Side-chain substitutions in a minibinder against a DUF2703 protein

A loop cysteine was the most distinctive residue of this site, offering both a surface to pack against and a backbone available for hydrogen bonding. It belonged to a DUF2703 domain-containing protein from the Terrabacteria group, the target of an 87-residue helical minibinder. Nothing was assayed, so every structure and binding effect here is a model's prediction.

The target sequence, possibly one domain of the protein: MEITFLYFEDCPSHEEALDRLREVLQEEGIESSIEMIRVETVEQAQDHCFVGSPTILVDGQDIISPSAGTRYGLACRVYALEDGRISPLPSREMIRRALRSALDHAHE

The starting binder: SEEKIVDEIEEYIEEVLKQYLSPEEAKELVKKYREALRDFIRQGIEAIRENFGNMSDEKMRKFLKFMFKDPGKILLIIELEEKRQNQ

Predicted starting complex, target first:
Amino acid sequence: MEITFLYFEDCPSHEEALDRLREVLQEEGIESSIEMIRVETVEQAQDHCFVGSPTILVDGQDIISPSAGTRYGLACRVYALEDGRISPLPSREMIRRALRSALDHAHE
Amino acid sequence: SEEKIVDEIEEYIEEVLKQYLSPEEAKELVKKYREALRDFIRQGIEAIRENFGNMSDEKMRKFLKFMFKDPGKILLIIELEEKRQNQ
Repeated sequence: MEITFLYFEDCPSHEEALDRLREVLQEEGIESSIEMIRVETVEQAQDHCFVGSPTILVDGQDIISPSAGTRYGLACRVYALEDGRISPLPSREMIRRALRSALDHAHE
Repeated sequence: SEEKIVDEIEEYIEEVLKQYLSPEEAKELVKKYREALRDFIRQGIEAIRENFGNMSDEKMRKFLKFMFKDPGKILLIIELEEKRQNQ
């Protein structure tokens, strides 16, 4: 399992999002290193297909598929929660589901 | 104040849309969905405060601008509001 964490420094959400990711990994018993990618320029955002901070990839797959028409760039992400509220952070449940889905595919 | 921030972000959203739509189309969309867009901005402010505490108005505006830089997100908000109105 490969985990990548992409962030843009001007979006302050990345530290809390990283803490959530680490907590869920521990809860799920997943021993995986996190590749950290700091996105600083529009060119880097294009090269990494970066839709906004924070972005979490599990085996190269975004834990939440970006909406159609989303562009790459130096931006802060908006995550839609199940209760209809929005958040600058992915929920622990979003992270957990993506990690469990990746584990299920690995055992197939 | 919060309403001053909402006013400024609404204007910013129109400017973002103008990068991809005609000025008339951008103005019409913002006008038609003004209250939905303003409610979404207020939700963003509350979500930021809940997760990170209070911050200066300047930092809040900057964070919100980075959230709304992508016109795809704005158009998605509009699409969701259309579905709500048709229910």

At the start, binder helix 3 laid Phe63 and Phe66 against that cysteine, target Cys76, with Met67 alongside. Helix 2 reached target Ile86, Pro88 and Leu89, while helix 4 met target Val78. Each variant was made from, and compared with, the working design, meaning the best one so far. All substitutions were in the binder.

With Phe66→Glu, the modelled complex seemed more loosely bound. The ring on helix 3 had rested against target Phe8, Asp10, Ala75 and Cys76, while its backbone hydrogen-bonded to that of Cys76. The variant could not be placed reliably, but a carboxylate probably suited neither the nonpolar neighbours nor the like charge of Asp10.

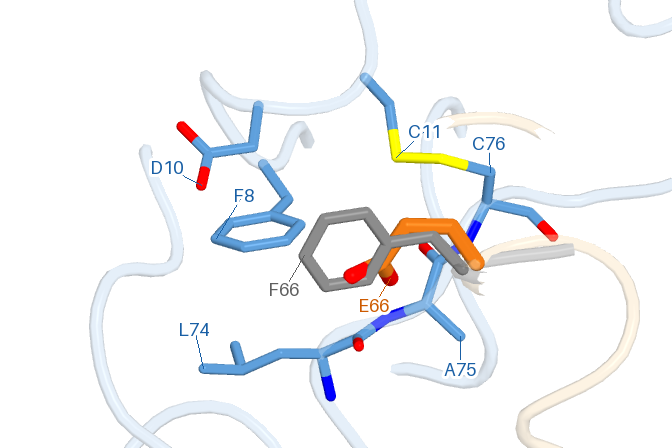
Phe66→Glu overlaid on the earlier pose, with the old side chain gray, the new one orange, and target residues including Phe8, Asp10 and Cys76 blue. In every panel, a dashed line is a polar contact in that particular model; some don't hold up in repeat predictions, and the text doesn't count them.

Under Phe63→Ala, predicted binding was worse. One helical turn from position 66, this phenylalanine had touched target Pro12, Cys76 and Pro88. No dependable pose emerged with alanine. Proline rings make good partners for aromatic side chains, and a lone methyl group presumably could not span the space between them.

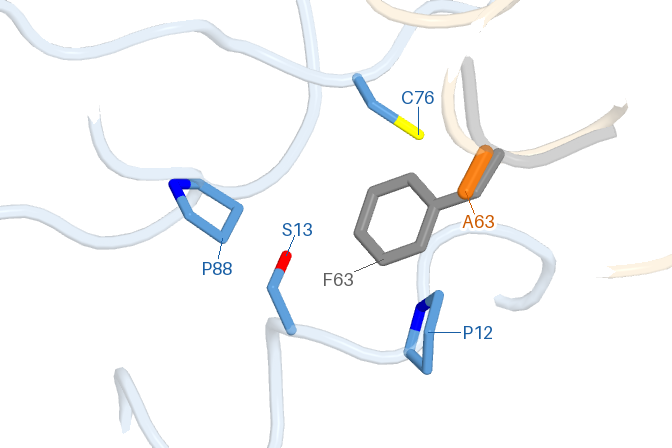
Phe63→Ala overlaid on the earlier pose, beside target Pro12, Cys76 and Pro88.

The Phe66→Val variant was computed to be a weaker binder than the working design. Its position on the target was uncertain. Valine kept the side chain nonpolar, but it is short and branches next to the backbone, so it may have fallen short of target Phe8 while also sitting poorly in the helix.

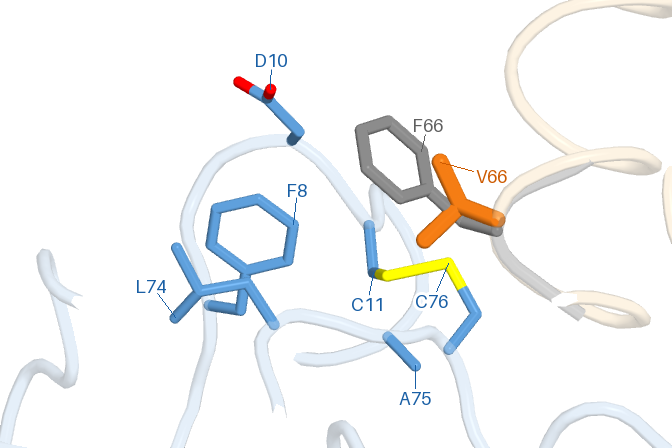
Phe66→Val with target Phe8, Asp10, Ala75 and Cys76.

Had Gln43→Arg been adopted, the target would have been held far more weakly, according to the model. This helix 2 glutamine had only grazed target Gly84, Arg85 and Ile86, and the arginine variant had no trustworthy pose. Repulsion from target Arg85 was a plausible cause, though such light contacts did not explain the size of the loss.

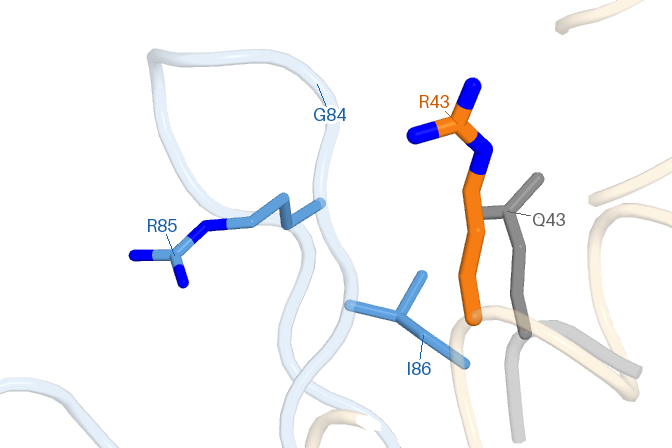
Gln43→Arg beside target Gly84, Arg85 and Ile86.

With Met67→Leu, the predicted complex looked looser. Methionine had extended from helix 3 to target Val78 and Pro88, whereas the leucine variant could not be docked with confidence. Since both are hydrophobic and similar in size, the difference probably lay in shape, with the flexible, unbranched methionine fitting more easily.

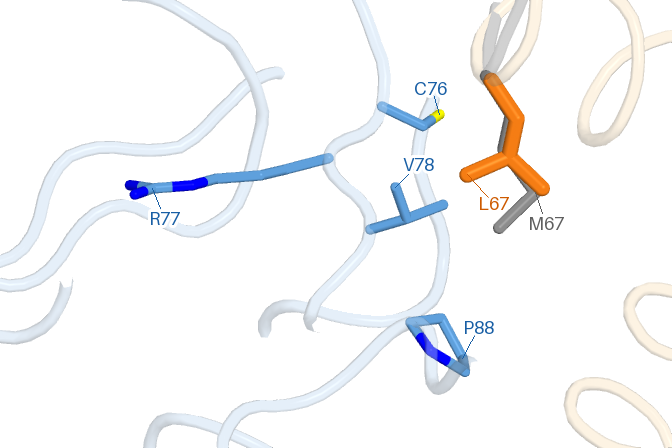
Met67→Leu near target Cys76, Val78 and Pro88.

Under Phe40→Glu, computed binding was much worse. The helix 2 ring had leaned on target Ile86, and its replacement left the binding arrangement unresolved. A likely cost was bringing a charge against a nonpolar strand residue, where it would shed water without gaining a partner.

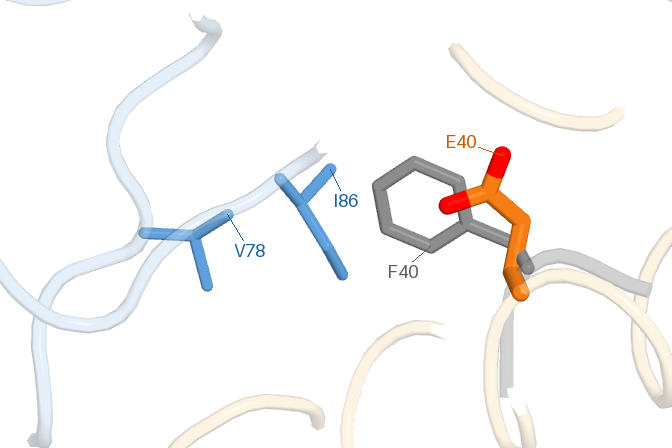
Phe40→Glu with target Val78 and Ile86.

The Phe52→Tyr variant was predicted to bind far more weakly than the working design. From helix 2, phenylalanine had nestled against target Ser13, Pro88 and Leu89. Tyrosine added only a hydroxyl, yet no reliable complex resulted, suggesting that the ring tip had little room or no partner for a polar group.

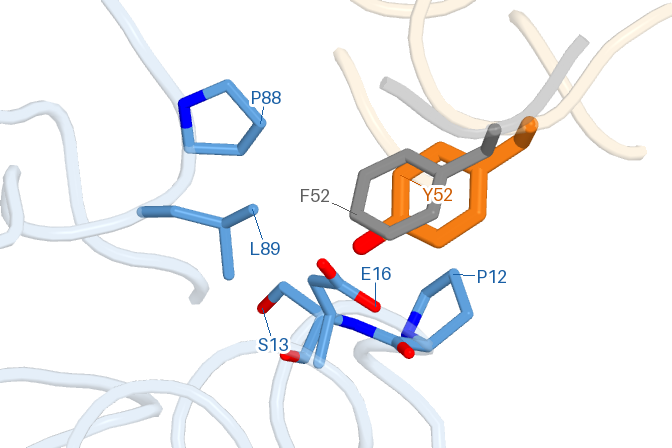
Phe52→Tyr overlaid on the earlier pose, among target Ser13, Pro88 and Leu89.

With Asn51→Val in place, the target was expected to be held about equally tightly. The helix 2 asparagine had hydrogen-bonded to target Arg20 and touched Leu89. Valine gave up that bond and lay against target Pro88 and Leu89, while binder Phe52 lost contact with both. The gains and losses apparently cancelled, and asparagine was retained.

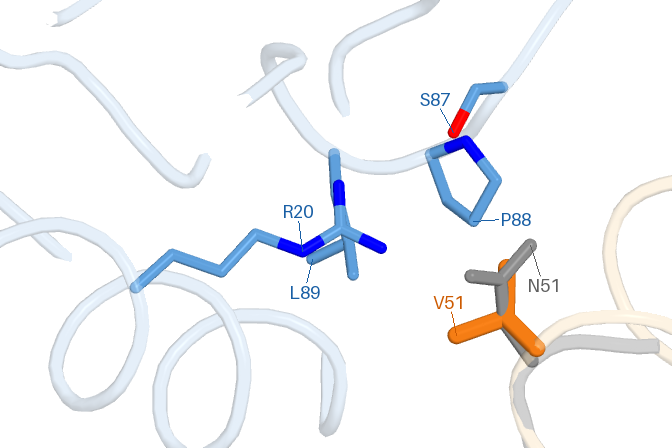
Asn51→Val near target Arg20, Pro88 and Leu89.

With Gly44→Trp, the complex seemed less tightly bound in the model. Glycine on helix 2 had scarcely reached target Ile86, and the tryptophan variant found no convincing placement. Whatever space lay beside the glycine, a large, rigid indole was probably more than it could accommodate.

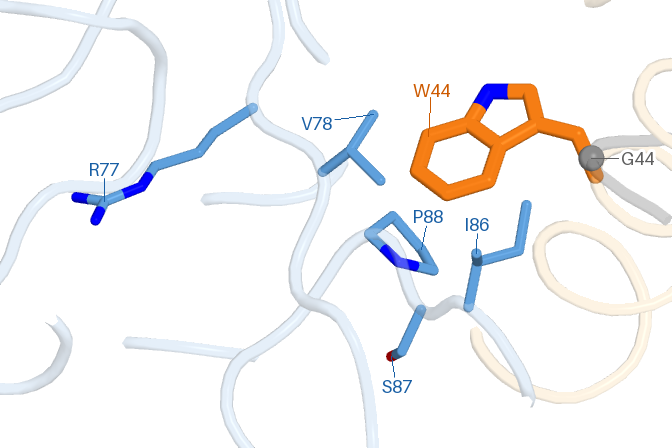
Gly44→Trp with target Val78, Ile86 and Ser87.

Under Phe66→Asp, modelled binding was worse. No clear pose remained to compare with the ring's packing around target Phe8 and Cys76. As with glutamate, the likely trouble was lost nonpolar surface and an acid brought close to target Asp10. The starting sequence remained the working design.

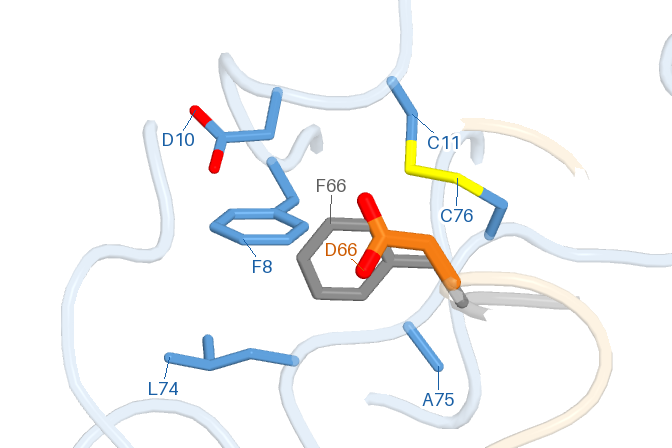
Phe66→Asp beside target Phe8, Asp10 and Cys76.

The Phe66→Leu variant was a stronger predicted binder and became the working design. Leucine preserved the contacts with target Phe8, Asp10 and Cys76, including the backbone hydrogen bond, and touched Cys11 in place of Ala75. Aromaticity was evidently dispensable. Uncharged, longer than valine and comfortable in a helix, leucine may simply have matched these loops better than the flat ring.

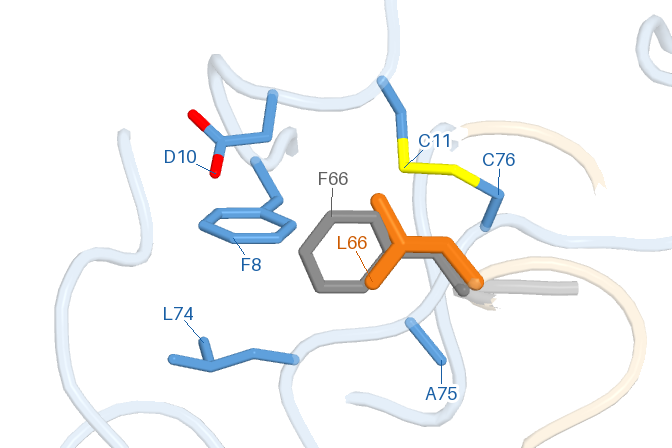
Phe66→Leu among target Phe8, Asp10, Cys11 and Cys76.

Adopting Met67→Phe would have loosened the predicted hold on the target. In the new working design, methionine packed only against target Val78. Phenylalanine also reached Pro12, Cys76, Arg77 and Pro88, but binder Phe63 came away from target Cys76 and Pro88, and binder Asn51 lost its bond to target Arg20. The ring seemed to gain its contacts at its neighbours' expense.

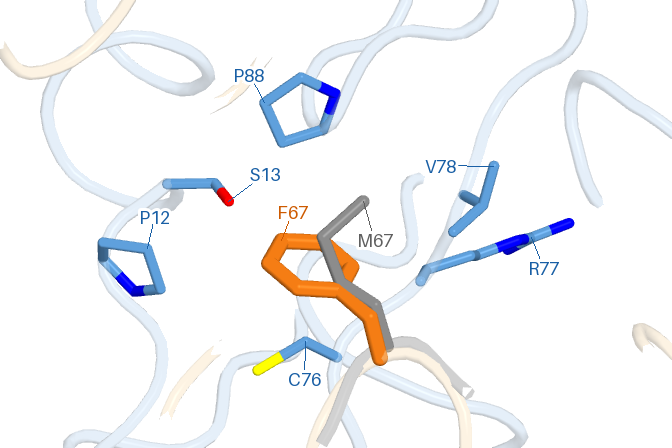
Met67→Phe with target Pro12, Cys76, Arg77, Val78 and Pro88.

With Met67→Gly, the computed complex appeared far more loosely bound. The side chain that had met target Val78 was gone, and the binder's placement became uncertain. Glycine probably left a gap and made helix 3 more flexible. Methionine stayed, having outperformed a branched, an aromatic and a minimal replacement.

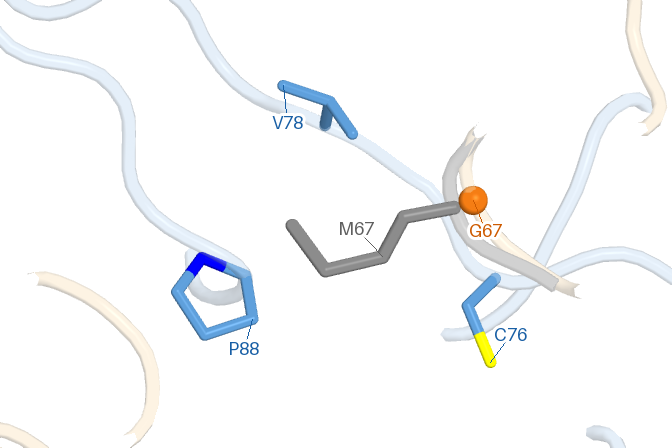
Met67→Gly near target Cys76, Val78 and Pro88.

Under Gly44→Leu, predicted binding was better, and the substitution was carried forward. Where glycine had only brushed target Ile86, leucine packed against both Val78 and Ile86. Binder Ile48 also gained contact with target Pro88, and binder Met67 with target Cys76 and Pro88. Leucine appeared to fill a nonpolar space against the target's strands without the bulk of tryptophan.

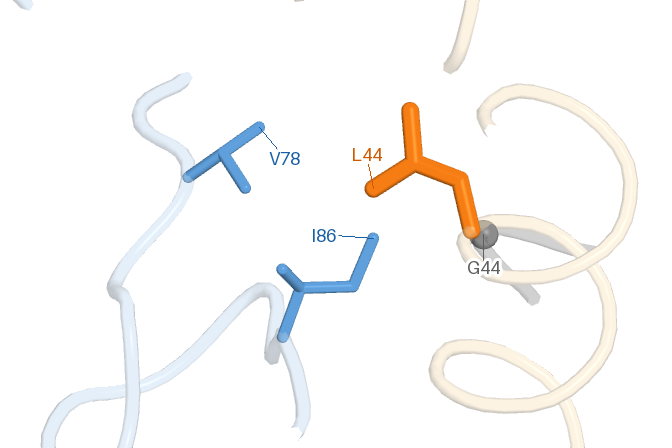
Gly44→Leu beside target Val78 and Ile86.

The Lys69→Phe variant was modelled as a weaker binder than the working design. The helix 3 lysine had hydrogen-bonded to the backbone of target Leu74, while phenylalanine instead lay against target Arg71, Gly73 and Ala75. Binder Phe52 picked up target Pro12, but binder Ile48 lost target Pro88. The added packing apparently did not repay those losses, perhaps because exposed loop backbone is better served by a polar partner.

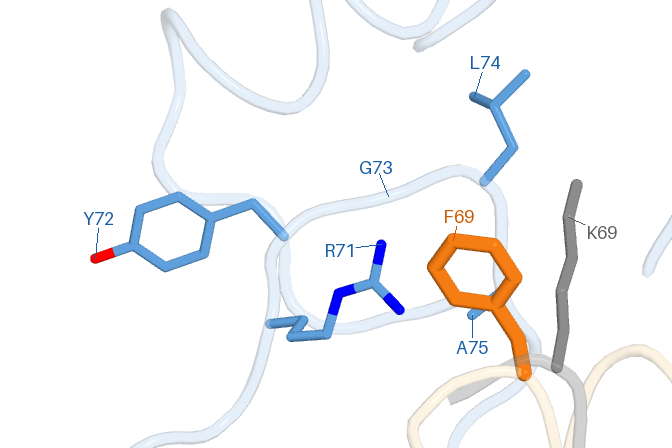
Lys69→Phe with target Arg71, Gly73, Leu74 and Ala75.

Once Phe40→Gly was introduced, the target was predicted to be held more tightly, and this became the working design. Glycine kept little of the ring's contact with target Ile86. However, binder Gln43 now packed against target Arg85 and hydrogen-bonded to the Ile86 backbone, and binder Leu44 reached target Ser87. In exchange, binder Tyr20 lost a hydrogen bond to target Arg71, and binder Ile48 and Asn51 left target Pro88. With Leu44 already covering Ile86, removing the ring may have let helix 2 settle against the strand, without the charge that glutamate had brought.

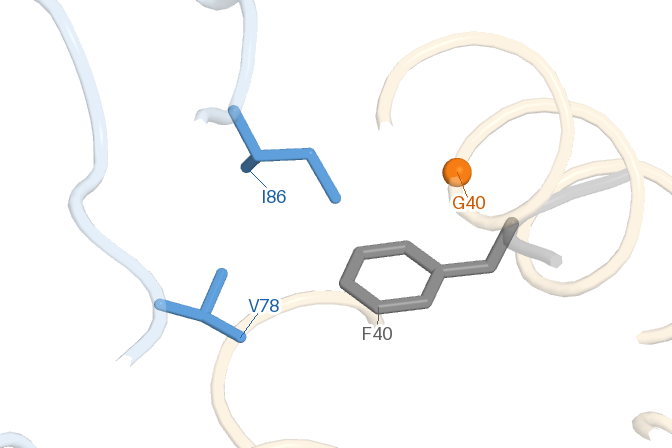
Phe40→Gly near target Val78 and Ile86.

With Leu44→Ile, the modelled complex seemed much more loosely bound. Leucine had spanned target Val78, Ile86 and Ser87, but its isomer kept only Ile86. On helix 4, binder Leu76 lost target Val78 and binder Ile77 lost target Ile86. New contacts from binder Phe52 to target Pro88 and binder Leu80 to target Ile86 did not compensate. Moving the branch next to the backbone probably disturbed how both helices met the target.

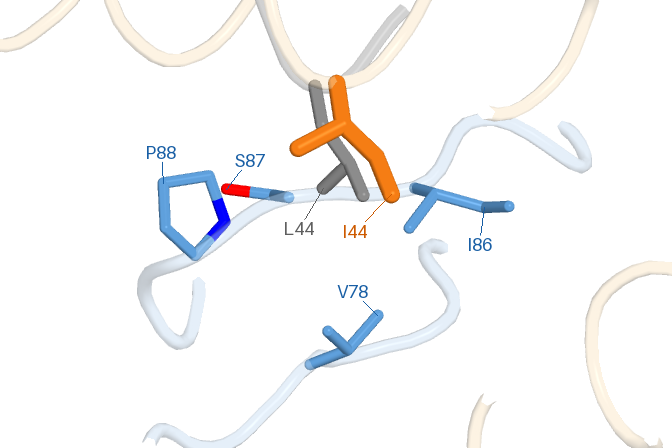
Leu44→Ile among target Val78, Ile86, Ser87 and Pro88.

Under Lys73→Val, computed binding improved, and the substitution was kept. The helix 4 lysine had hydrogen-bonded to the backbone of target Val51 and lain along Arg77 and Val78, whereas valine touched only Val78. Elsewhere, binder Asp70 gained a hydrogen bond to target Thr70, and binder Phe52 and Leu66 picked up target Pro88 and Phe8, respectively. Binder Gln43, Phe63 and Asp70 lost their respective packing against target Arg85, Pro88 and Arg71. Removing a positive charge beside target Arg77 may have helped, though this mixed exchange did not single out a cause.

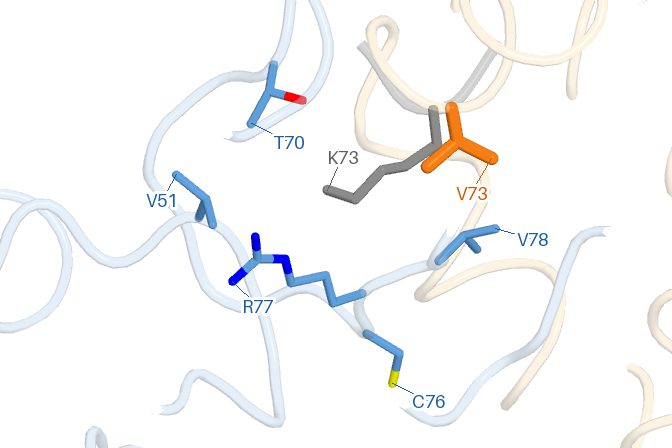
Lys73→Val with target Val51, Thr70, Arg77 and Val78.

The best design overall combined Phe40→Gly, Gly44→Leu, Phe66→Leu and Lys73→Val. It was predicted to bind far better than the start, and its interface was modelled with confidence.

Its sequence: SEEKIVDEIEEYIEEVLKQYLSPEEAKELVKKYREALRDGIRQLIEAIRENFGNMSDEKMRKFLKLMFKDPGVILLIIELEEKRQNQ

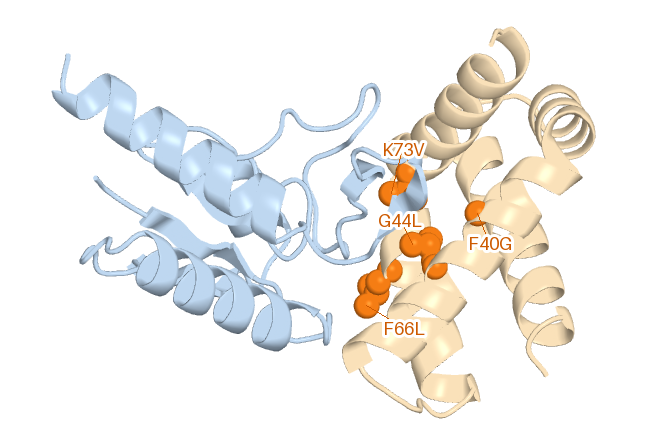
The whole final complex, with the target pale blue, the binder pale orange and the side chains that differ from the start as orange spheres.

Taken together, the predictions favored a closely fitted nonpolar centre over target Cys76, Val78, Ile86 and Pro88. On binder helix 3, that meant phenylalanine at 63, flexible methionine at 67 and leucine at 66, whose backbone paired with target Cys76. On helix 2, it meant leucine at 44 against the target's strands and phenylalanine at 52 beside target Pro88 and Leu89. Glycine was preferred at 40, at least with Leu44 present, and valine at 73 against target Val78.

Around that centre, the favored design kept polar side chains: binder Gln43 and Lys69 bonded to the target's backbone, binder Asp70 to target Thr70 and Arg71, and binder Lys62 formed a salt bridge with target Asp10, although positions 62 and 70 were never varied. Binder position 51 accepted either asparagine or valine. The predictions argued against acids at 40 and 66, arginine at 43, tyrosine at 52, large rings at 44, 67 and 69, and truncation at 63 or 67. They also disfavored isoleucine at 44, valine at 66 and leucine at 67, so at these positions a hydrophobic side chain needed a matching shape as well.